# Designing a minibinder against a DUF4176 domain-containing protein

The target is a DUF4176 domain-containing protein.

Target sequence: MKDLLPIGSVVTLKEGTKRLMIIGRLQQNVRTKKVYDYAGCLWPEGYMDKDSCYVFDHEDIDCLYYIGLQDIEEFNFRFELDEMIKKTSQ

Starting binder sequence: SKKEKRAKNKPKLKTLVENFAVQLKALAKLSLKAAAYSLKTFIRIVQSMPSYSQFSEKEIIELLKDTDAGDVVELITDEDLENYTWETVQKDLQ

Backbone model:
Amino acid sequence: MKDLLPIGSVVTLKEGTKRLMIIGRLQQNVRTKKVYDYAGCLWPEGYMDKDSCYVFDHEDIDCLYYIGLQDIEEFNFRFELDEMIKKTSQ
Amino acid sequence: SKKEKRAKNKPKLKTLVENFAVQLKALAKLSLKAAAYSLKTFIRIVQSMPSYSQFSEKEIIELLKDTDAGDVVELITDEDLENYTWETVQKDLQ
């Protein structure tokens, strides 16, 4: 079972020093059709347009600067995401 | 070297833990079981990160005990951390 970060979390990736804020989970890259664990935008700039979004997997993350809000509604949605992951695993 | 040391200058786990403690304390006011579930997932998330993977569950919990959520953490048992799933917690909230 993969524990996905809540949206609003701020991270850095192994291959860079840029802080990214997670704005989406289980996101499909439009061009390659690959599904990624996360979509993020630059921190603190935020979402500017679709070309300013970055997609990455949990394994790409190096460290966590801020964990986003986790409440009952977030946990309910996280459970739905986990069920989607189970359905798409081979 | 100084360059290598600066490249490893990452957010301290204590700072991350203090941010989470605010959430944990607020959640515990609604349900201790939901707080236990949240603590369980927080520990797994933190340990999954290369920057923090060297920290044991005990070390993370000890840091949390030294926050405003310390009293909540003391009420959560090892059994709670192992046994709660979100499905089981949802019934406590209804």

All structures and effects on binding are computed predictions, not measurements.

## Round 1: Y37->G

Binder Y37, in helix 2, rests against target F75. Its mutation to glycine is predicted to be damaging, so the parent sequence stays. G37 makes no lasting contact, and binder W86 loses target I72 and N76. Removing the ring probably leaves a gap, and glycine may also weaken the helix.

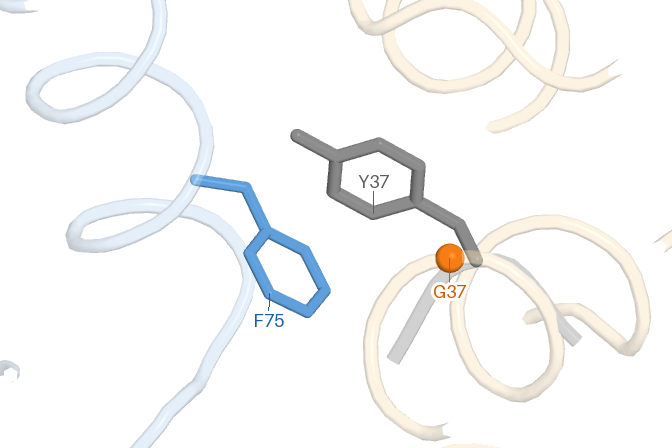
Y37->G beside target F75, with the old side chain gray, the new residue orange and the target's residues blue. Here and below, any dashes link polar atoms that lie close in one sampled model; the description keeps to bonds found in a majority of the models.

## Round 2: N19->M and I45->R

Binder N19 in helix 1 touches target Y66, and I45 in helix 2 touches target D3 and L5. The pair scores level with the parent sequence and is not kept. M19 retains its neighbor. R45 adds hydrogen bonds to target Q70 and the D3 backbone, perhaps offset by repulsion from target R78.

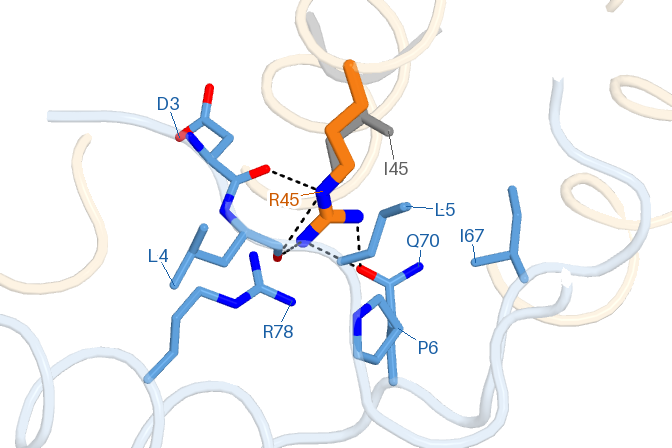
I45->R among target D3, L5, Q70 and R78.

## Round 3: L27->M and W86->N

Binder L27 in helix 1 meets target F75, while W86 in helix 6 covers target I72, F75, N76 and F79. The mutations are predicted to be tolerated, without gain, and are dropped. N86 covers less surface but hydrogen-bonds to the F75 backbone. M27 extends to target D71 and I72, which may compensate.

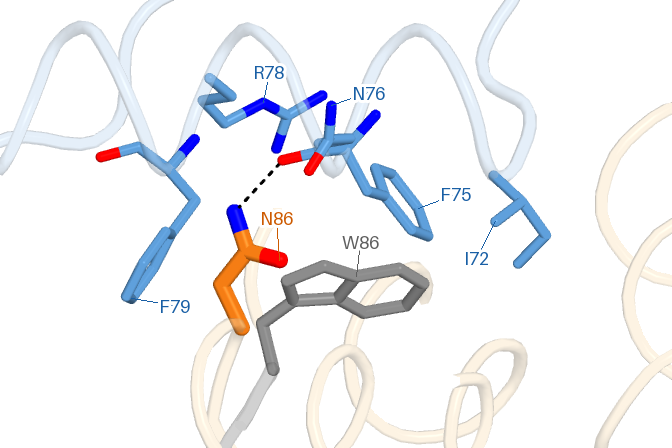
W86->N facing target I72, F75, N76 and F79.

## Round 4: S51->P

Binder loop residue S51 hydrogen-bonds to target D62 and touches C63. Proline outperforms it in silico and enters the parent sequence. P51 touches both residues without those hydrogen bonds. The contacts do not explain the gain, though proline may stiffen the loop.

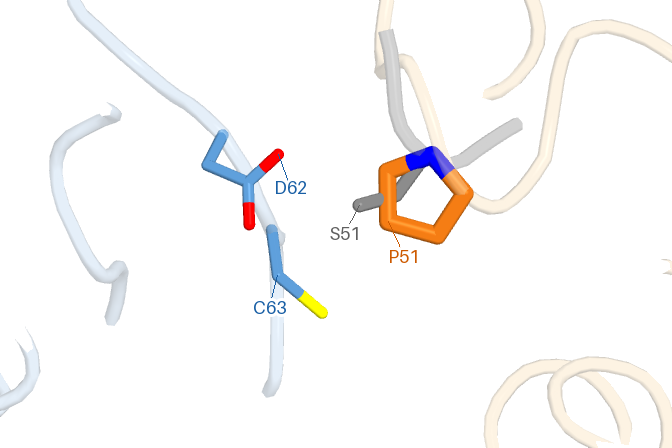
S51->P beside target D62 and C63.

## Round 5: L27->F and L32->H

Binder L27 only grazes target Q70, D71, I72 and F75, and L32 in helix 2 has no regular target partner. Together the mutations are predicted to stabilize the complex, and both are kept. F27 lies against the patch that leucine grazed, while H32 stays off the interface. Better filling by the ring is the likely cause, although neither mutation is tested alone.

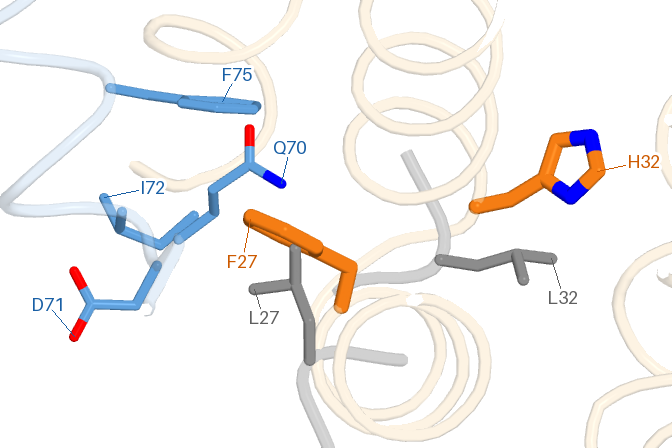
L27->F and L32->H, with target Q70, D71, I72 and F75.

## Round 6: Q23->R and F27->I

Binder Q23, in helix 1, hydrogen-bonds to the target backbone at I67, G68 and Q70, beside the patch covered by F27. This variant scores far below the parent sequence and is discarded. R23 gains a bond to target Y66 but loses Q70, and I27 scarcely reaches the target. Both lost hydrogen bonding and poorer packing may contribute.

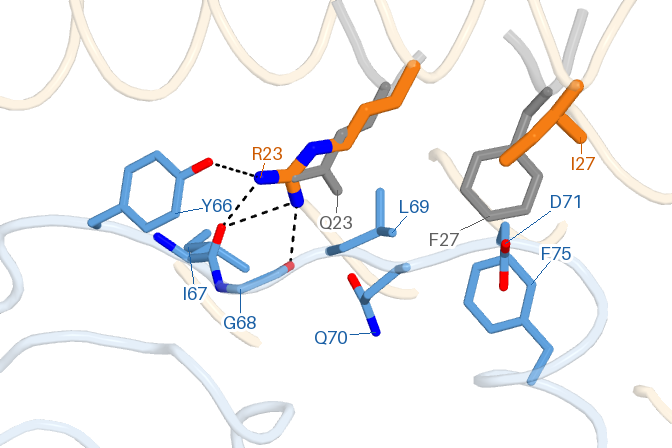
Q23->R and F27->I along target Y66 to D71 and F75.

## Round 7: K12->I and P51->S

Binder K12 in helix 1 brushes target C63, and P51 touches target D62 and C63. The pair is predicted to be advantageous and is carried forward. I12 settles against target Y65, and S51 recovers its hydrogen bonds to D62. Since proline beat serine in round 4, the new hydrophobic contact is the likelier cause, though it is not isolated.

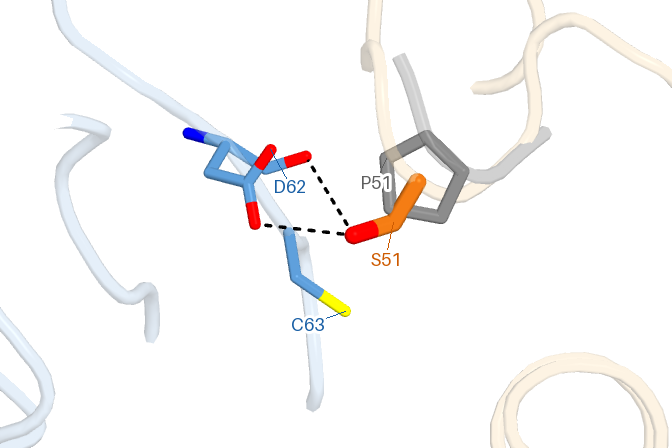
P51->S next to target D62 and C63.

## Round 8: N19->W and S48->L

Binder N19 touches target Y66 and bonds to the I67 backbone; S48 in helix 2 hydrogen-bonds to target H58. The variant underperforms in silico and is dropped. W19 preserves the old contacts, but L48 cannot form the bond to H58, and binder F42 loses target I67. Either loss could matter.

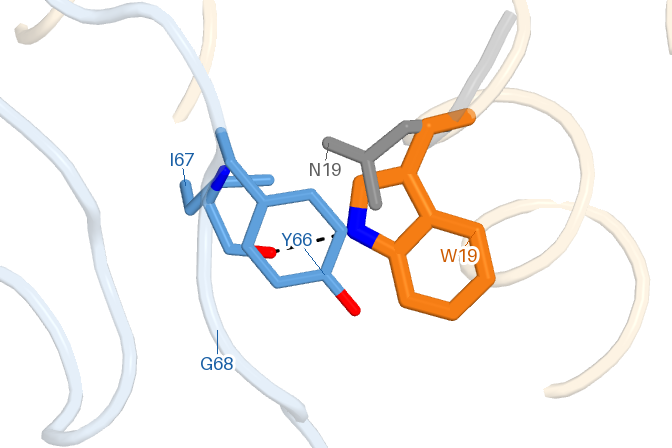
N19->W near target Y66, I67 and G68.

## Round 9: F27->M

Binder F27 covers target Q70, D71, I72 and F75. Methionine is predicted to be tolerated but no better, so phenylalanine stays. M27 retains all these neighbors except Q70, suggesting that hydrophobic reach matters more than aromaticity.

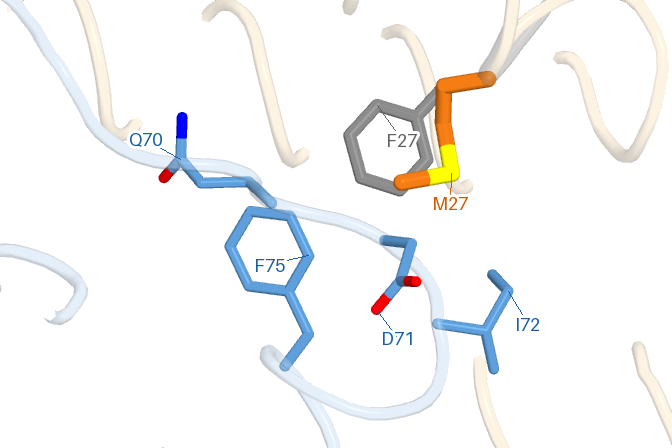
F27->M against target Q70, D71, I72 and F75.

## Round 10: T41->S and P50->K

Binder T41 in helix 2 skims target D3 and F75, and loop residue P50 meets target K14 and D62. The score hardly moves, and the parent sequence stands. S41 hydrogen-bonds to target D3 and R78, and K50 to the D62 backbone. Binder S51 loses a bond to D62, possibly cancelling these gains.

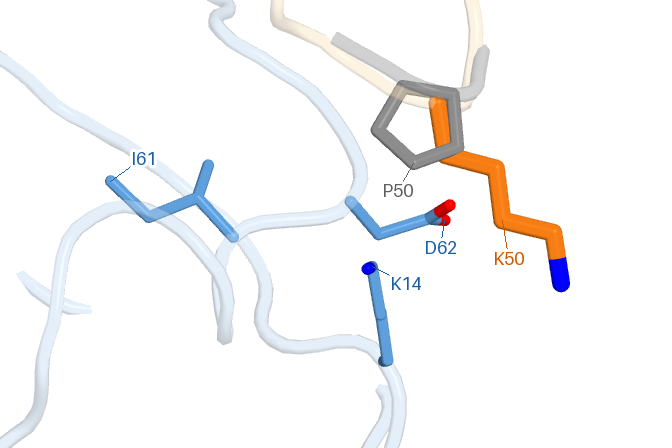
P50->K beside target K14, I61 and D62.

## Round 11: T41->K and L93->I

Binder T41 has only glancing contacts, while L93 in helix 6 touches target I72. The mutations are neutral in silico and are not adopted. I93 keeps that contact, and K41 forms a salt bridge with target D3. That may add little because binder R44 already pairs with D3.

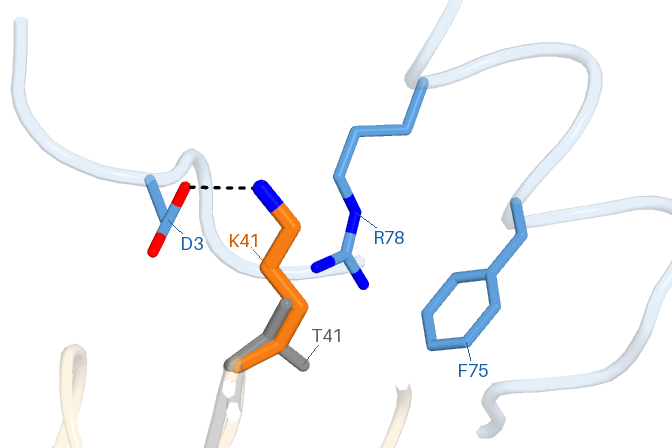
T41->K near target D3, F75 and R78.

## Round 12: F20->P and F42->S

Binder F20 in helix 1 grazes target I67 and Q70, and F42 in helix 2 leans on I67. Predicted to destabilize the complex, the pair is discarded. P20 contacts I67, but S42 leaves it. Losing both rings probably loosens the packing, and proline may distort the helix.

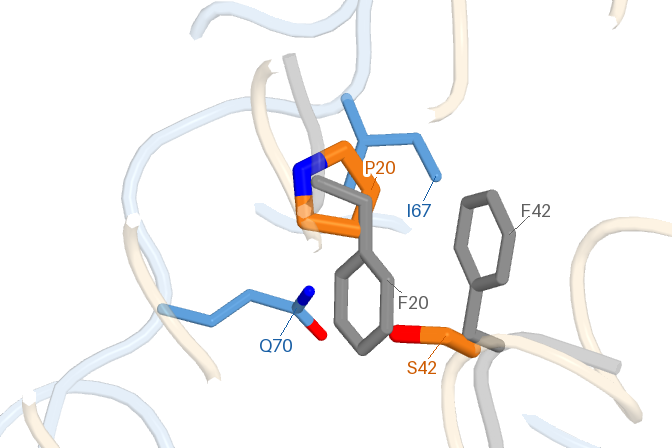
F20->P and F42->S around target I67 and Q70.

## Round 13: I12->F and F20->N

Binder I12 contacts target Y65, while F20 lightly touches target I67 and Q70. The variant is inferior by the score and is dropped. F12 still meets Y65, but binder F42 loses I67, hinting that the ring at position 20 supports F42.

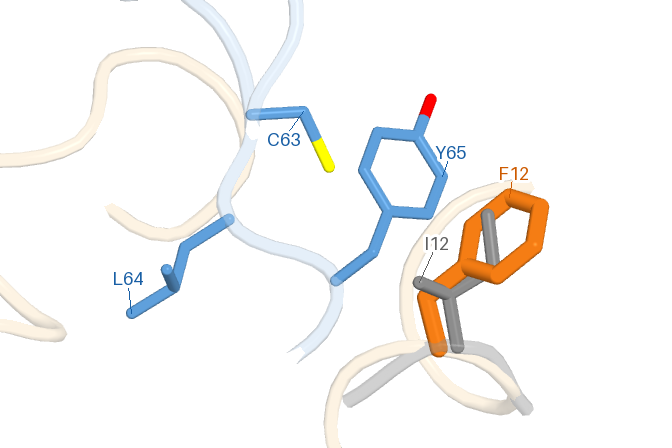
I12->F alongside target C63, L64 and Y65.

## Round 14: N19->L and F42->Y

Binder N19 bonds to the backbone of target I67, a residue that F42 also touches. This pair scores below the parent sequence, which is retained. Y42 keeps its contact, but L19 lacks the bond, and binder Q23 loses its bond to the target Q70 backbone. These losses or the added hydroxyl could be responsible.

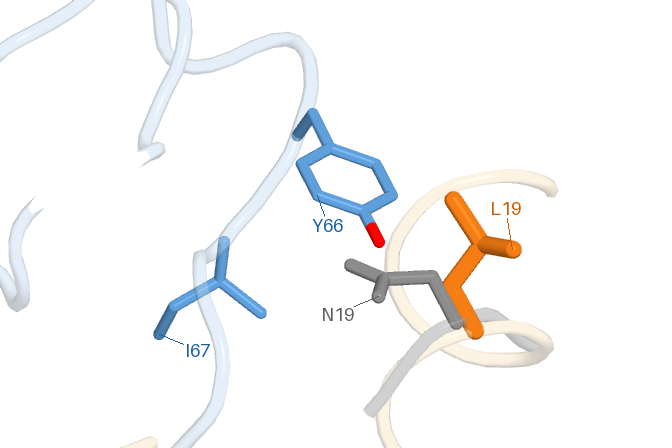
N19->L beside target Y66 and I67.

## Round 15: R44->K and S48->T

In binder helix 2, R44 forms a salt bridge with target D3, and S48 bonds to target H58. The pair is predicted to be tolerated, without benefit, and is not kept. The T48 hydroxyl preserves the bond, whereas K44 hardly reaches D3, so the salt bridge appears dispensable.

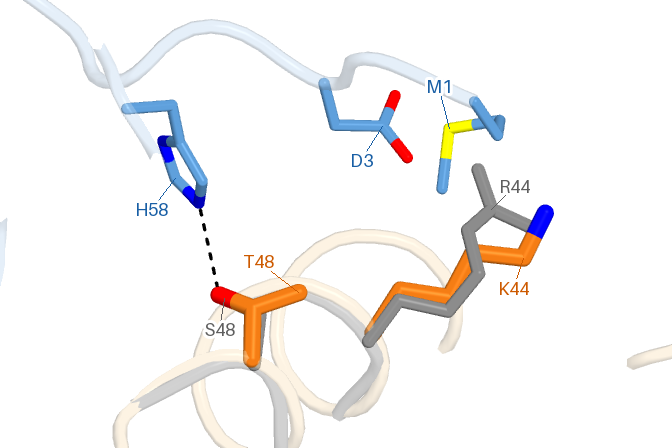
R44->K and S48->T with target M1, D3 and H58.

## Round 16: F20->L and R44->W

Binder F20 brushes target I67 and Q70, and R44 pairs with target D3. The combination is predicted to be damaging and is discarded. L20 touches I67, and W44 lies against target D3 and H58 with no salt bridge. Binder F42 again leaves I67, which may matter more than the lost charge.

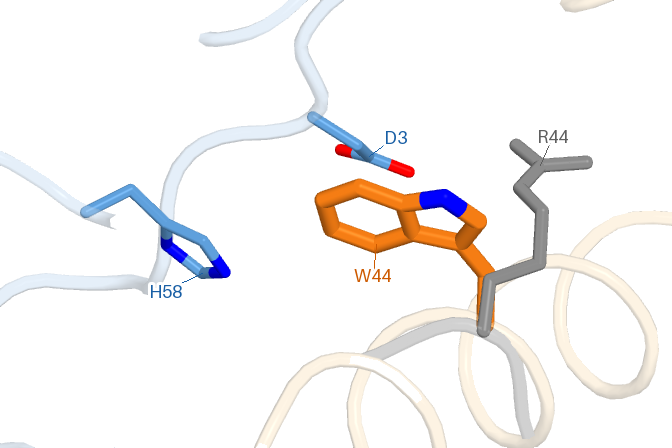
R44->W near target D3 and H58.

## Round 17: N19->I and Q23->L

The amides of binder N19 and Q23 hydrogen-bond to the target backbone between I67 and Q70. Their replacements underperform in silico and are dropped. I19 touches target Y66 and L23 touches Q70, but neither side chain can hydrogen-bond, probably leaving target backbone groups unsatisfied.

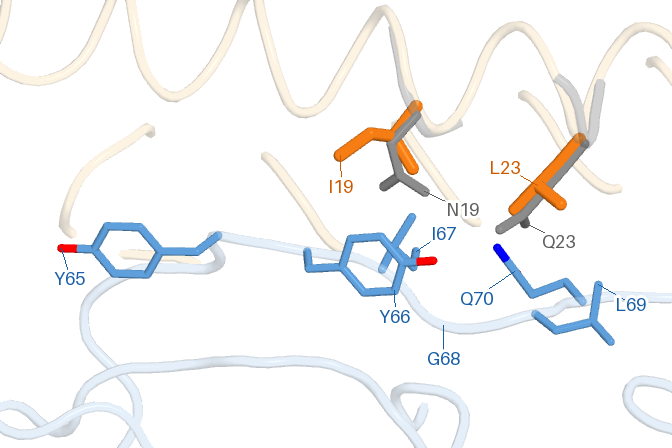
Q23->L and N19->I along target Y65 to Q70.

## Round 18: N19->V and F20->Y

Binder N19 touches target Y66 and bonds to I67, which F20 grazes. The variant scores about the same as the parent sequence and is not adopted. V19 keeps only Y66, and Y20 contacts the target as lightly as phenylalanine. The hydrogen bond at position 19 thus seems inessential, and tyrosine may preserve the ring's supporting role.

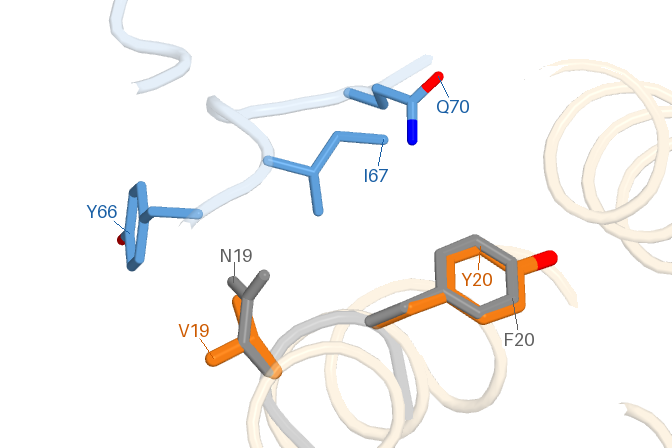
N19->V and F20->Y near target Y66, I67 and Q70.

## The final design

The best design comes from round 7. It carries K12->I, L27->F and L32->H, scores far above the start, and has a confidently predicted interface.

Final binder sequence: SKKEKRAKNKPILKTLVENFAVQLKAFAKLSHKAAAYSLKTFIRIVQSMPSYSQFSEKEIIELLKDTDAGDVVELITDEDLENYTWETVQKDLQ

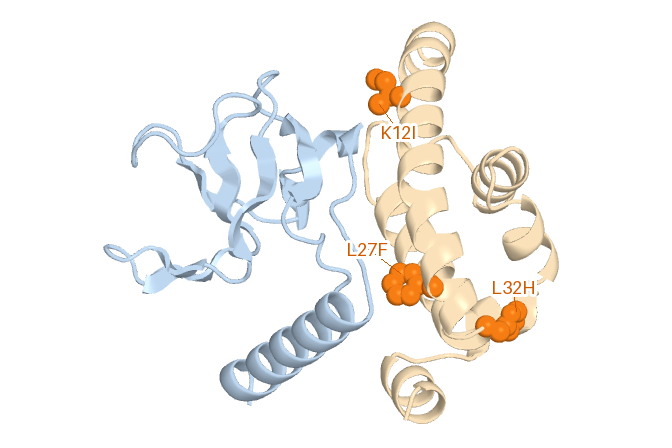
The final complex, with the target pale blue, the binder pale orange and side chains that differ from the start as orange spheres.

## What this target wants from a binder

The predictions favor a hydrophobic residue at binder position 12 against target Y65, and a far-reaching one, phenylalanine or methionine, at 27 against target I72 and F75. They also favor keeping binder Y37 on target F75, and F42 on target I67, apparently supported by an aromatic ring at binder position 20.

Among polar contacts, the favored design has glutamine at 23 for the target backbone and a small hydroxyl side chain at 48 for target H58. Binder residues 49 to 52 lie along target I61 to L64, with proline or serine at 51, while binder W86 covers the target helix around F75.

Added polar contacts near target D3 bring no predicted gain. The predictions disfavor glycine at 37 and variants that replace Q23, put isoleucine at 27 or remove the rings at 20 or 42. Most of these preferences come from paired mutations, so individual contributions remain inferences.